The target is a cupin type-2 domain-containing protein: MQIDPRTPTTKNPPEQFTGDVWLDPIASPRDEGQRMIVAKVRFAPGARTAWHSHALGQTLHITQGVAWVQPRGQEKVEATAGQTLYCPPGEEHWHGATPDSFMEHIAMLDAADDPATTTTWLEHVNDEDYRAVLRPPG

The starting binder is a nanobody (VHH), numbered sequentially along its chain: QLQLVESGGGLVQAGGSMRLSCAASGTIIQYLLGWHRQAPGKQRELVAKIYAGNTTYDDSVKGRFTISRDNTKNTVYLQMNSLKVEDTAVYYCAALPILYSSTYYWGQGTQVTVSS

Predicted structure:
């Protein structure tokens, strides 16, 4: 057993994000057979990912604030602190903070067999689509 | 951004050994790490990559080269044994932050020249 050294916070690149987003790694695979990746991710108001998908899916647990989340071809929805979201393998989506507050979540996913294929990044979410009105559930 | 600096290259006789080092400016534990090489007139090609305990080698170097990492020193190594003239190339260290990017960080490269 060992205590890891502190990992510096990383600011995520603008190629995959709009606005200011910070990442703190929590867990990464260390030994053969391990796949688990966990990070804490903090979004400034208005900040969001580009559209993207994960080869083996992604689980998000919201720890602070309100997240906006949209699967491709579906309505934008809100998730609040304490809620958990599951994005199935291959599902394109984006997520981010609302315009008014910071949002923080834990991201949990498995590395693909070829780690370089774990995440597929797509186009940015422009302001018009980002601010689109949430539709009420069914 | 993560910066990568290679060292340890130089001139070596065929059959000899050499170890390349790649010093990173920050923590490397979350990255897919690798060594690539580019011989004169050829495209850059993967030599070895490491993620967690899993390593992958180009067939031309299996059994002769070993990639390793020291997370406490933020350093990646390539141990090259039984060197051949065909191994002559510029060797580049690479890091991919697989969680949030599809773009590799690259070092400037270090020359390895194997003489017969």

All structures and binding changes described here are a model's predictions for each variant, not measurements.

The binder change Ala52Ile is computed to be strongly unfavorable. In the starting design, Ala52 of CDR2 rests against target Pro29 and Arg30, whereas the mutant cannot be placed reliably on the target. A branched side chain probably needs more room than this target loop leaves, and the starting design remains the current lead.

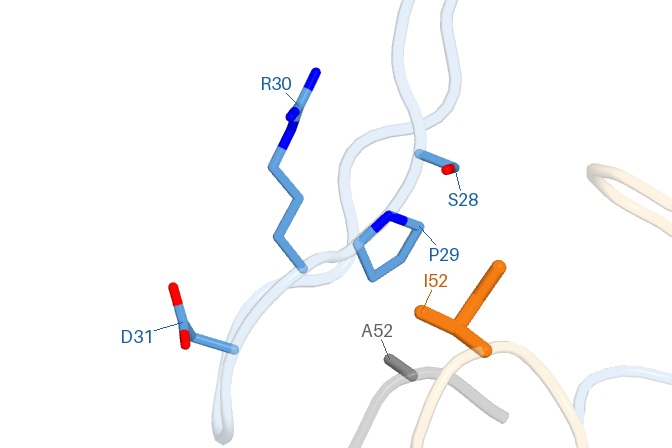
Ala52Ile beside target Ser28, Pro29, Arg30 and Asp31, with the old side chain in gray, the new one in orange and target residues in blue. In every panel, a dashed line is a polar contact in that particular model; the text counts only contacts that most of the models share.

Gln30Asn/Lys49His/Ala52Asp/Ser101Leu is expected to hurt badly. No dependable complex emerges, so only the old contacts offer clues. Binder Gln30 and Ser101 hardly reach the target in the current lead, but Lys49 forms a salt bridge with target Asp114, which a shorter, mostly neutral histidine is unlikely to keep. Replacing Ala52 may add to the cost.

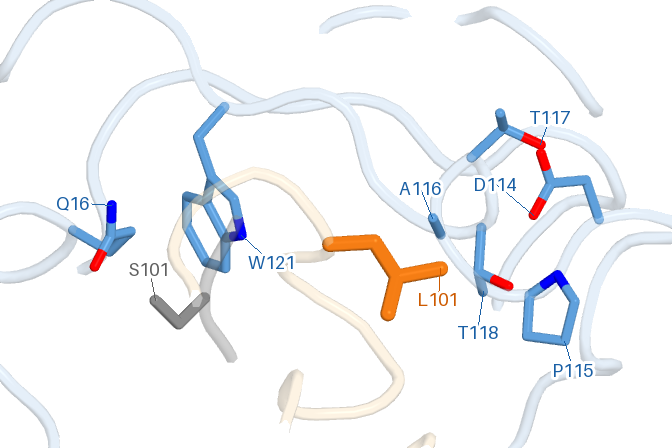
Ser101Leu, with the mutant laid onto the current lead's pose, near target Gln16, Ala116, Thr118 and Trp121.

For Ile98Gln, the computed effect is strongly unfavorable. Ile98 in CDR3 lies against target Ile37 and Pro115, and with glutamine there the binding mode becomes uncertain. A polar amide presumably gives up its water without finding a partner on this nonpolar patch.

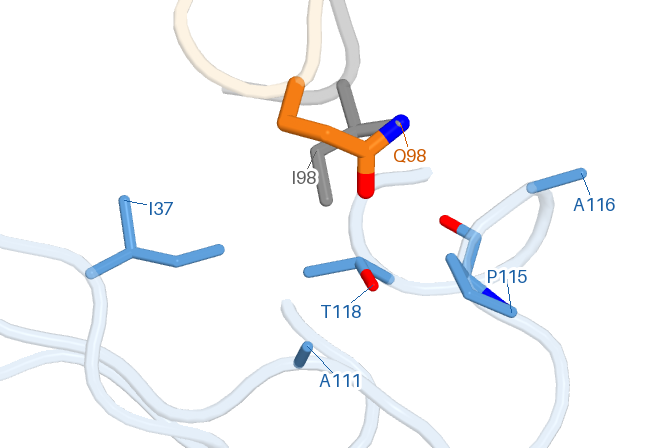
Ile98Gln among target Ile37, Ala111, Pro115 and Thr118.

Tyr104Phe is computed to be about neutral and is not kept. Tyr104 in CDR3 only grazes target Ala116, and phenylalanine makes no consistent contact. Binder Leu32 also loses its packing on target Pro115. Neither that contact nor the tyrosine hydroxyl appears to matter much.

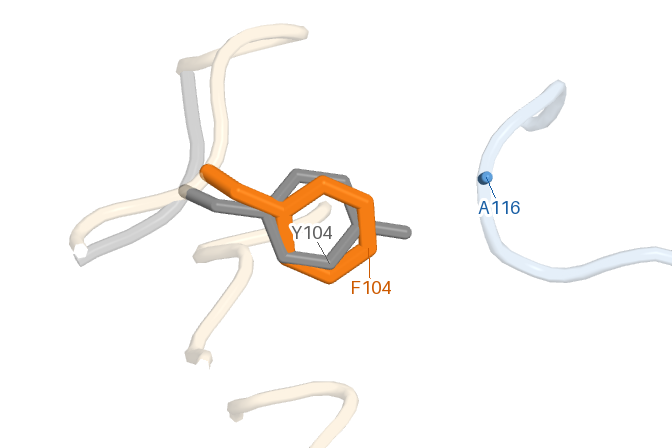
Tyr104Phe shown with target Ala116.

Ala52Leu is expected to hurt a great deal. The fit of alanine against target Pro29 and Arg30 gives way to a complex with no well-defined arrangement. Leucine branches farther from the backbone than isoleucine yet also fares badly, which suggests that the difficulty is bulk rather than the position of the branch.

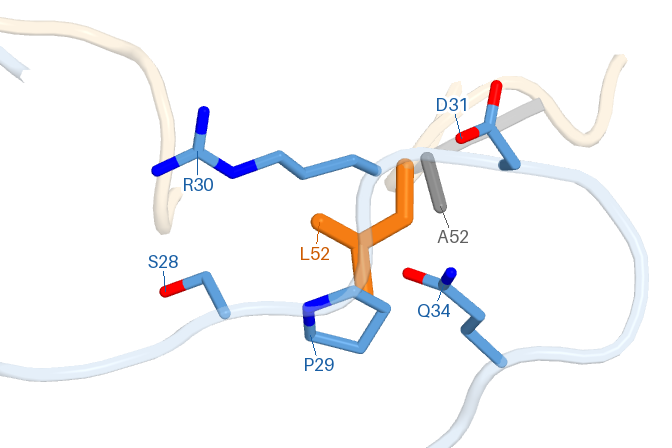
Ala52Leu, superimposed on the current lead's pose, beside target Ser28, Pro29, Arg30 and Asp31.

The mutant Leu32Ile/Ala52Tyr/Tyr100Phe/Ser101Gly is computed to be unfavorable. The binder shifts, and Tyr52 lies on target Ser28 and Pro29, away from Arg30. Phe100 keeps target Leu23, packs against Trp121 and makes backbone hydrogen bonds to Gln16 and Trp121, but leaves Thr10, Asn12, Pro13 and Phe17. Binder Ile32 lacks the old contact with target Ala116, and binder Ile98 loses target Pro115. A large residue can apparently fit at position 52 if the binder moves, though the cost cannot be assigned to any one change.

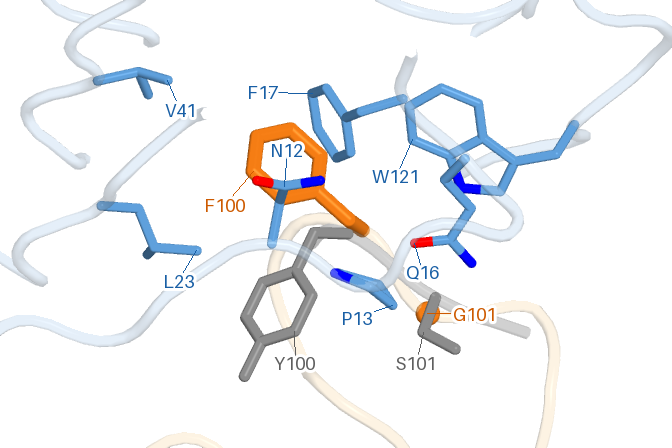
Tyr100Phe/Ser101Gly with target Pro13, Gln16, Phe17, Leu23 and Trp121.

Tyr51Val/Ala52Met/Tyr100Met is expected to hurt severely. In the current lead, Tyr51 of CDR2 covers target Pro29, Ala111 and Pro115, while Tyr100 of CDR3 occupies the patch around target Phe17 and Leu23. The mutant has no trustworthy placement, perhaps because it removes both rings while enlarging position 52.

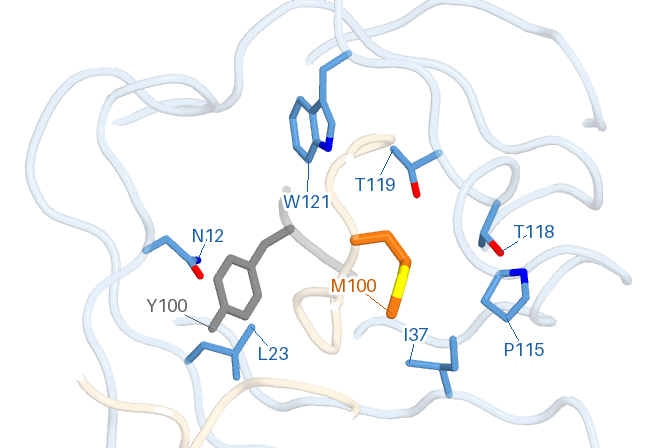
Tyr100Met with target Asn12, Leu23, Ile37 and Trp121.

Lys49Tyr/Tyr51Arg/Tyr100Lys/Ser101Thr is computed to be highly unfavorable. It removes the binder's charge partner for target Asp114 and puts positive charges where tyrosines meet largely nonpolar surfaces. Either could explain the result, but the modelled complex is too uncertain to tell.

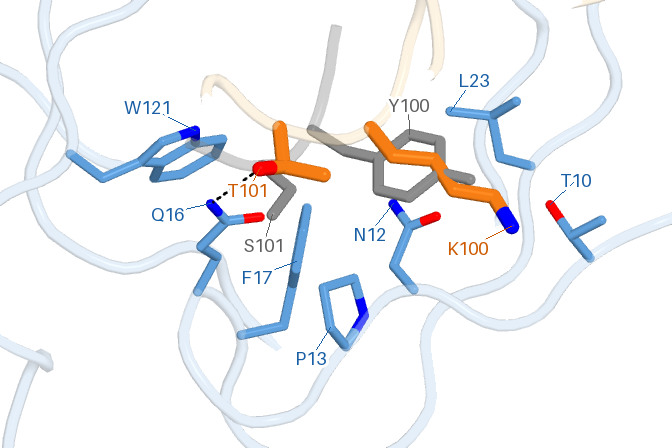
Tyr100Lys/Ser101Thr near target Pro13, Gln16, Phe17, Leu23 and Trp121.

Together, Ala52Tyr/Leu96Asn/Ser101Arg are expected to hurt greatly. Leu96 in CDR3 normally touches target Ala116, a poor match for polar asparagine. The other changes add bulk beside target Pro29 and a long, charged side chain near target Gln16 and Trp121. With no reliable structure, their contributions remain unresolved.

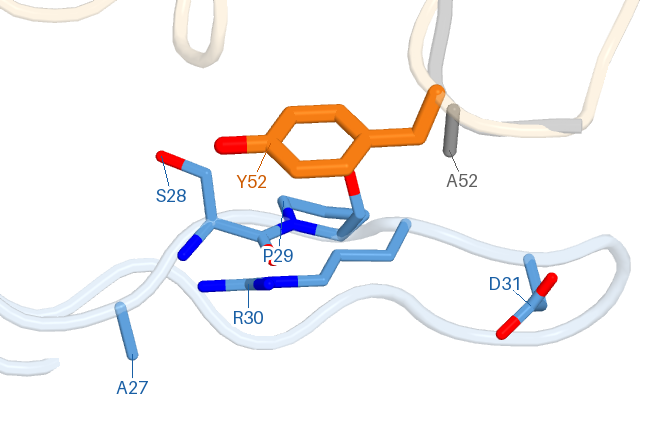
Ala52Tyr, overlaid on the current lead's pose, beside target Ala27 through Asp31.

The computed effect of Tyr51Phe/Asn54Lys/Leu99Phe/Ser101Pro is unfavorable. Phe51 keeps the tyrosine's partners, and Lys54 finds no stable contact. Phe99 retains target Leu23, Ile37 and Leu109 and adds Ala39, while Pro101 settles on target Ala116 and Thr119. Packing is preserved or extended, so the contacts do not explain the decline.

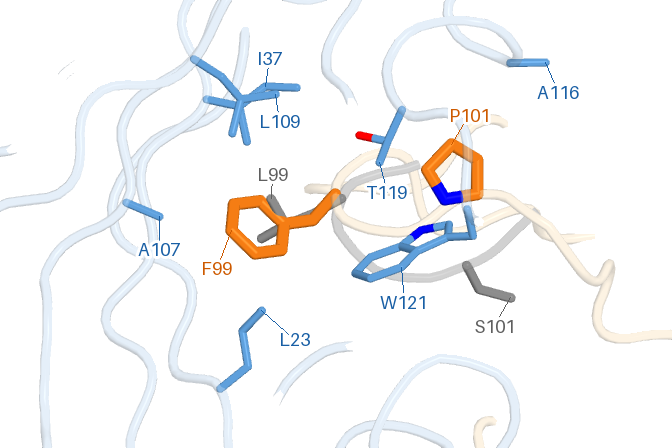
Leu99Phe/Ser101Pro with target Leu23, Ile37, Leu109, Ala116 and Thr119.

Leu99Gly is expected to help, and this mutant becomes the current lead. The CDR3 position trades its packing on target Leu23, Ile37 and Leu109 for a backbone hydrogen bond to target Thr119. Elsewhere, binder Ser102 gains a hydrogen bond to target Gln16, and binder Ile98 and Ile29 reach target Thr118 and Arg30, respectively. Binder Leu32 lets go of target Pro115 and Ala116, as binder Tyr100 does of target Pro13. Glycine may let the loop settle in a way that repays the lost hydrophobic contact.

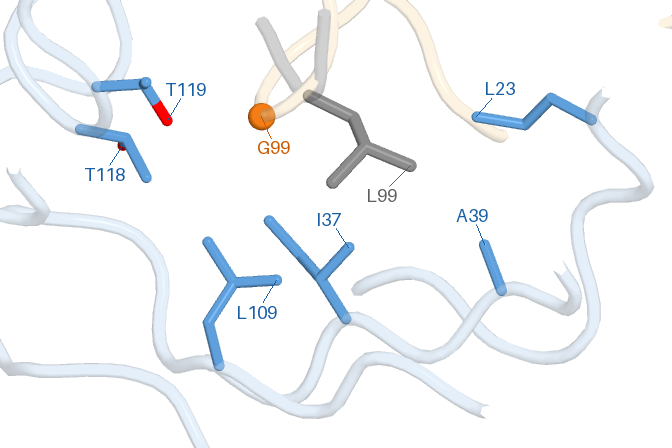
Leu99Gly among target Leu23, Ile37, Leu109, Thr118 and Thr119.

Gln30His is expected to make little difference, so the current lead stands. Gln30 in CDR1 touches target Pro25, whereas histidine also spreads over Thr7, Ala27 and Ser28 and hydrogen bonds to Ser28. Binder Ile29 gains target Asp4, but binder Ala52 loses target Arg30. The wider footprint alone brings no predicted benefit.

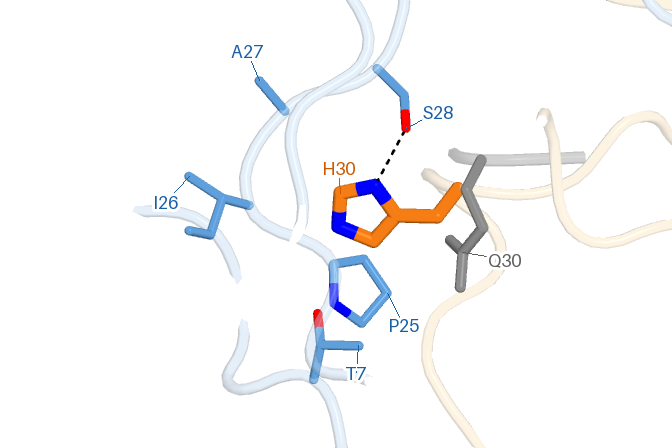
Gln30His beside target Thr7 and Pro25 through Ser28.

Gln30His/Tyr51Phe/Gly99Leu/Ser102Ile is computed to be favorable, and all four changes pass into the current lead. His30 again hydrogen bonds to target Ser28, and Phe51 keeps target Pro29, Ala111 and Pro115. The restored Leu99 meets target Ile37 and Ala39, while Ile102 gives up the hydrogen bond to target Gln16 and only brushes the surface.

The binder also shifts, bringing its Tyr100 onto target Phe17 and His54 and its Leu32 back onto target Pro115, while its Ile98 leaves target Pro115 and Thr118. Since His30 alone is neutral and removing Leu99 is favorable in the starting design, the gain may depend on the combination and its new orientation.

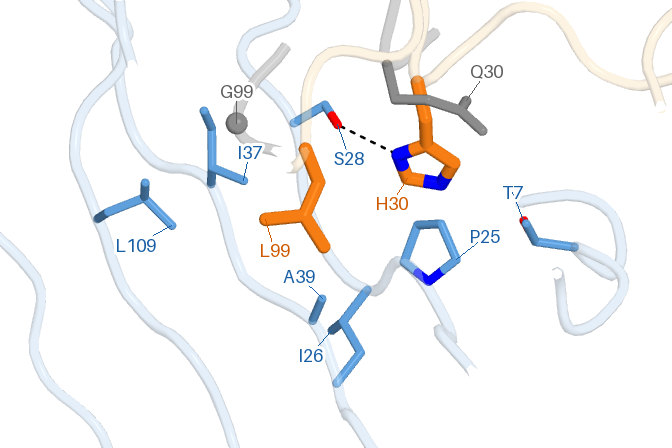
Gln30His/Gly99Leu with target Thr7, Pro25, Ser28, Ile37 and Ala39.

Phe51Leu/Asn54Arg/Tyr100Leu is expected to help and becomes the current lead. Leu51 holds target Pro29 and Pro115 but no longer reaches Ala111. Leu100 sits on target Pro13, Phe17 and Leu23 and keeps the backbone hydrogen bond to Trp121, while losing the tyrosine's hydrogen bond to target Gln58. Binder Ala52 gains target Asp31, and binder Leu99 regains target Leu23. Arg54 lies close to target Arg35, where like charges should repel, so it may be tolerated rather than useful.

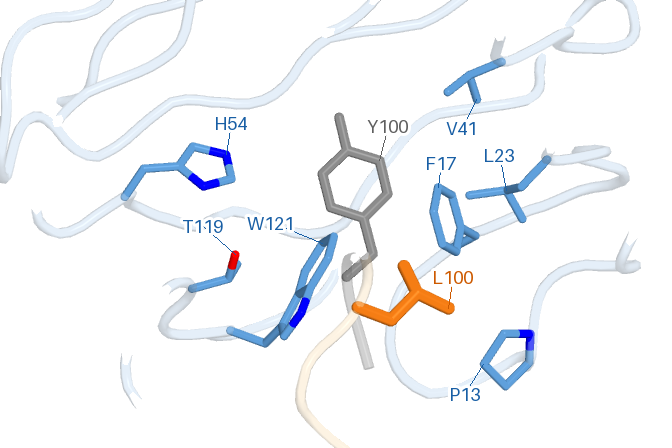
Tyr100Leu among target Pro13, Phe17, Leu23, His54 and Trp121.

The reversal Leu100Tyr is computed to be roughly neutral, and leucine stays. Tyrosine gives up target Pro13, recovers packing on His54 and Trp121, and again hydrogen bonds to Gln58. Both residues cover target Phe17 and Leu23 and make the backbone bond to Trp121, which may be what counts. The preceding gain therefore probably owes more to position 51, position 54 or both.

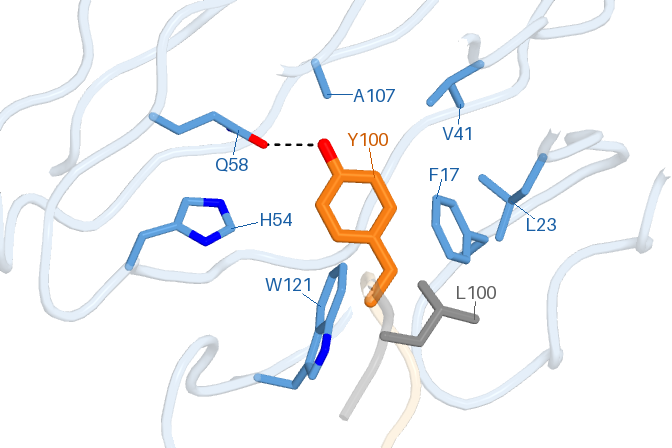
Leu100Tyr with target Phe17, Leu23, His54, Gln58 and Trp121.

Thr27Trp/His30Tyr/Ile98Phe/Leu100Ile is expected to hurt substantially. Trp27 in CDR1 extends from target Pro5 onto Asp4 and Thr7, and Phe98 still meets target Ile37. However, Tyr30 loses the histidine's hydrogen bond to target Ser28, and Ile100 loses the backbone bond to target Trp121. Binder Leu99 and Ile102 also slip off target Ala39 and Gln16, respectively. These losses may outweigh a new backbone bond from binder Ile29 to target Ser28, although no single change can be blamed.

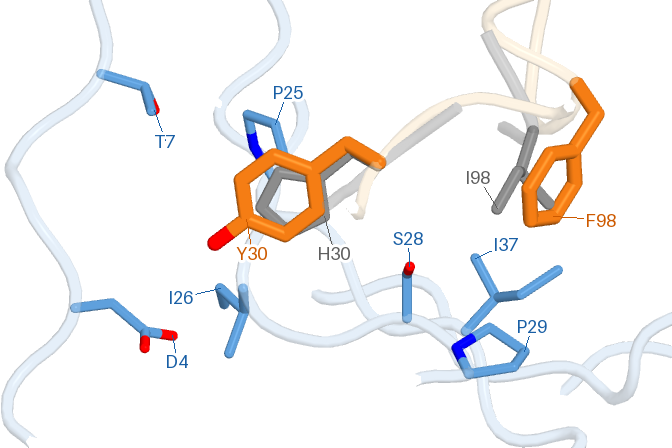
His30Tyr/Ile98Phe with target Thr7, Pro25, Ser28 and Ile37.

Ile29Asn/Lys49Ser/Ala52Lys is computed to be very unfavorable. Asn29 in CDR1 abandons target Asp4 and Arg30 and scarcely reaches Pro5, while Ser49 cannot replace the salt bridge to target Asp114. Lys52 stays on target Pro29 and Arg30 but loses Asp31 and the alanine's backbone-to-backbone hydrogen bond with target Glu32. Each change removes an interaction, so all may contribute.

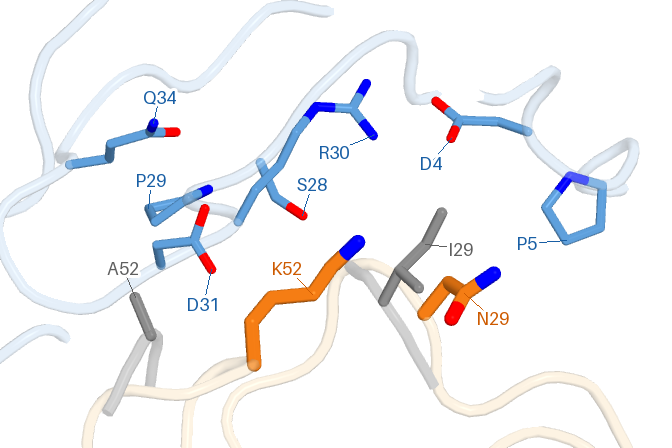
Ile29Asn/Ala52Lys near target Asp4, Pro5, Pro29, Arg30 and Asp31.

The best design of the series differs from the start by Gln30His/Tyr51Leu/Asn54Arg/Tyr100Leu/Ser102Ile. It is computed to be far more favorable than the start, and its interface is predicted with confidence.

Its sequence is: QLQLVESGGGLVQAGGSMRLSCAASGTIIHYLLGWHRQAPGKQRELVAKILAGRTTYDDSVKGRFTISRDNTKNTVYLQMNSLKVEDTAVYYCAALPILLSITYYWGQGTQVTVSS

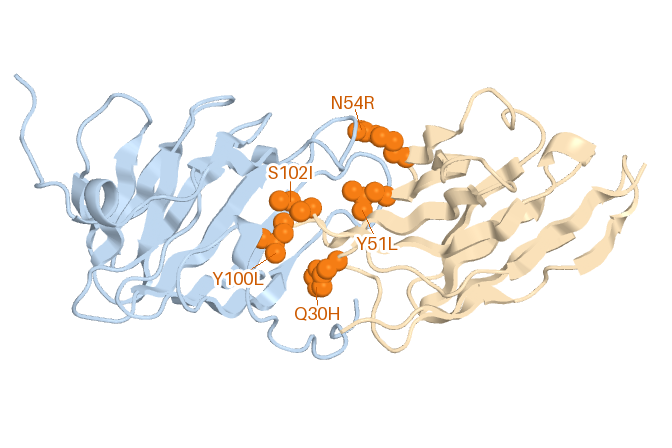
The whole final complex, with the target in pale blue, the binder in pale orange and the side chains that differ from the start as orange spheres.

Against this target, the predictions favor a largely hydrophobic CDR3. Binder Leu96 rests on target Ala116, Ile98 on target Ile37, and Ile102 on target Gln16 and Trp121. Position 100 takes leucine or tyrosine about equally well, covering target Phe17 and Leu23 with a backbone hydrogen bond to Trp121. Position 99 depends on its surroundings: glycine is preferred in the starting design, but the best design has leucine against target Leu23 and Ala39.

In CDR2, the favored pattern is Lys49 paired with target Asp114, a leucine or aromatic ring at position 51 over target Pro29 and Pro115, and a small alanine at position 52 against the target loop from Pro29 to Glu32. In CDR1, the best design places Ile29 on target Asp4 and Arg30 and Leu32 on target Pro115 and Ala116, with His30 hydrogen bonded to target Ser28, though that histidine brings no gain alone.

The predictions argue most directly against enlarging Ala52 or putting polar glutamine in place of Ile98. Replacing Lys49 or placing charges at positions 51 and 100 also looks costly, but that evidence comes only from mutants with several changes.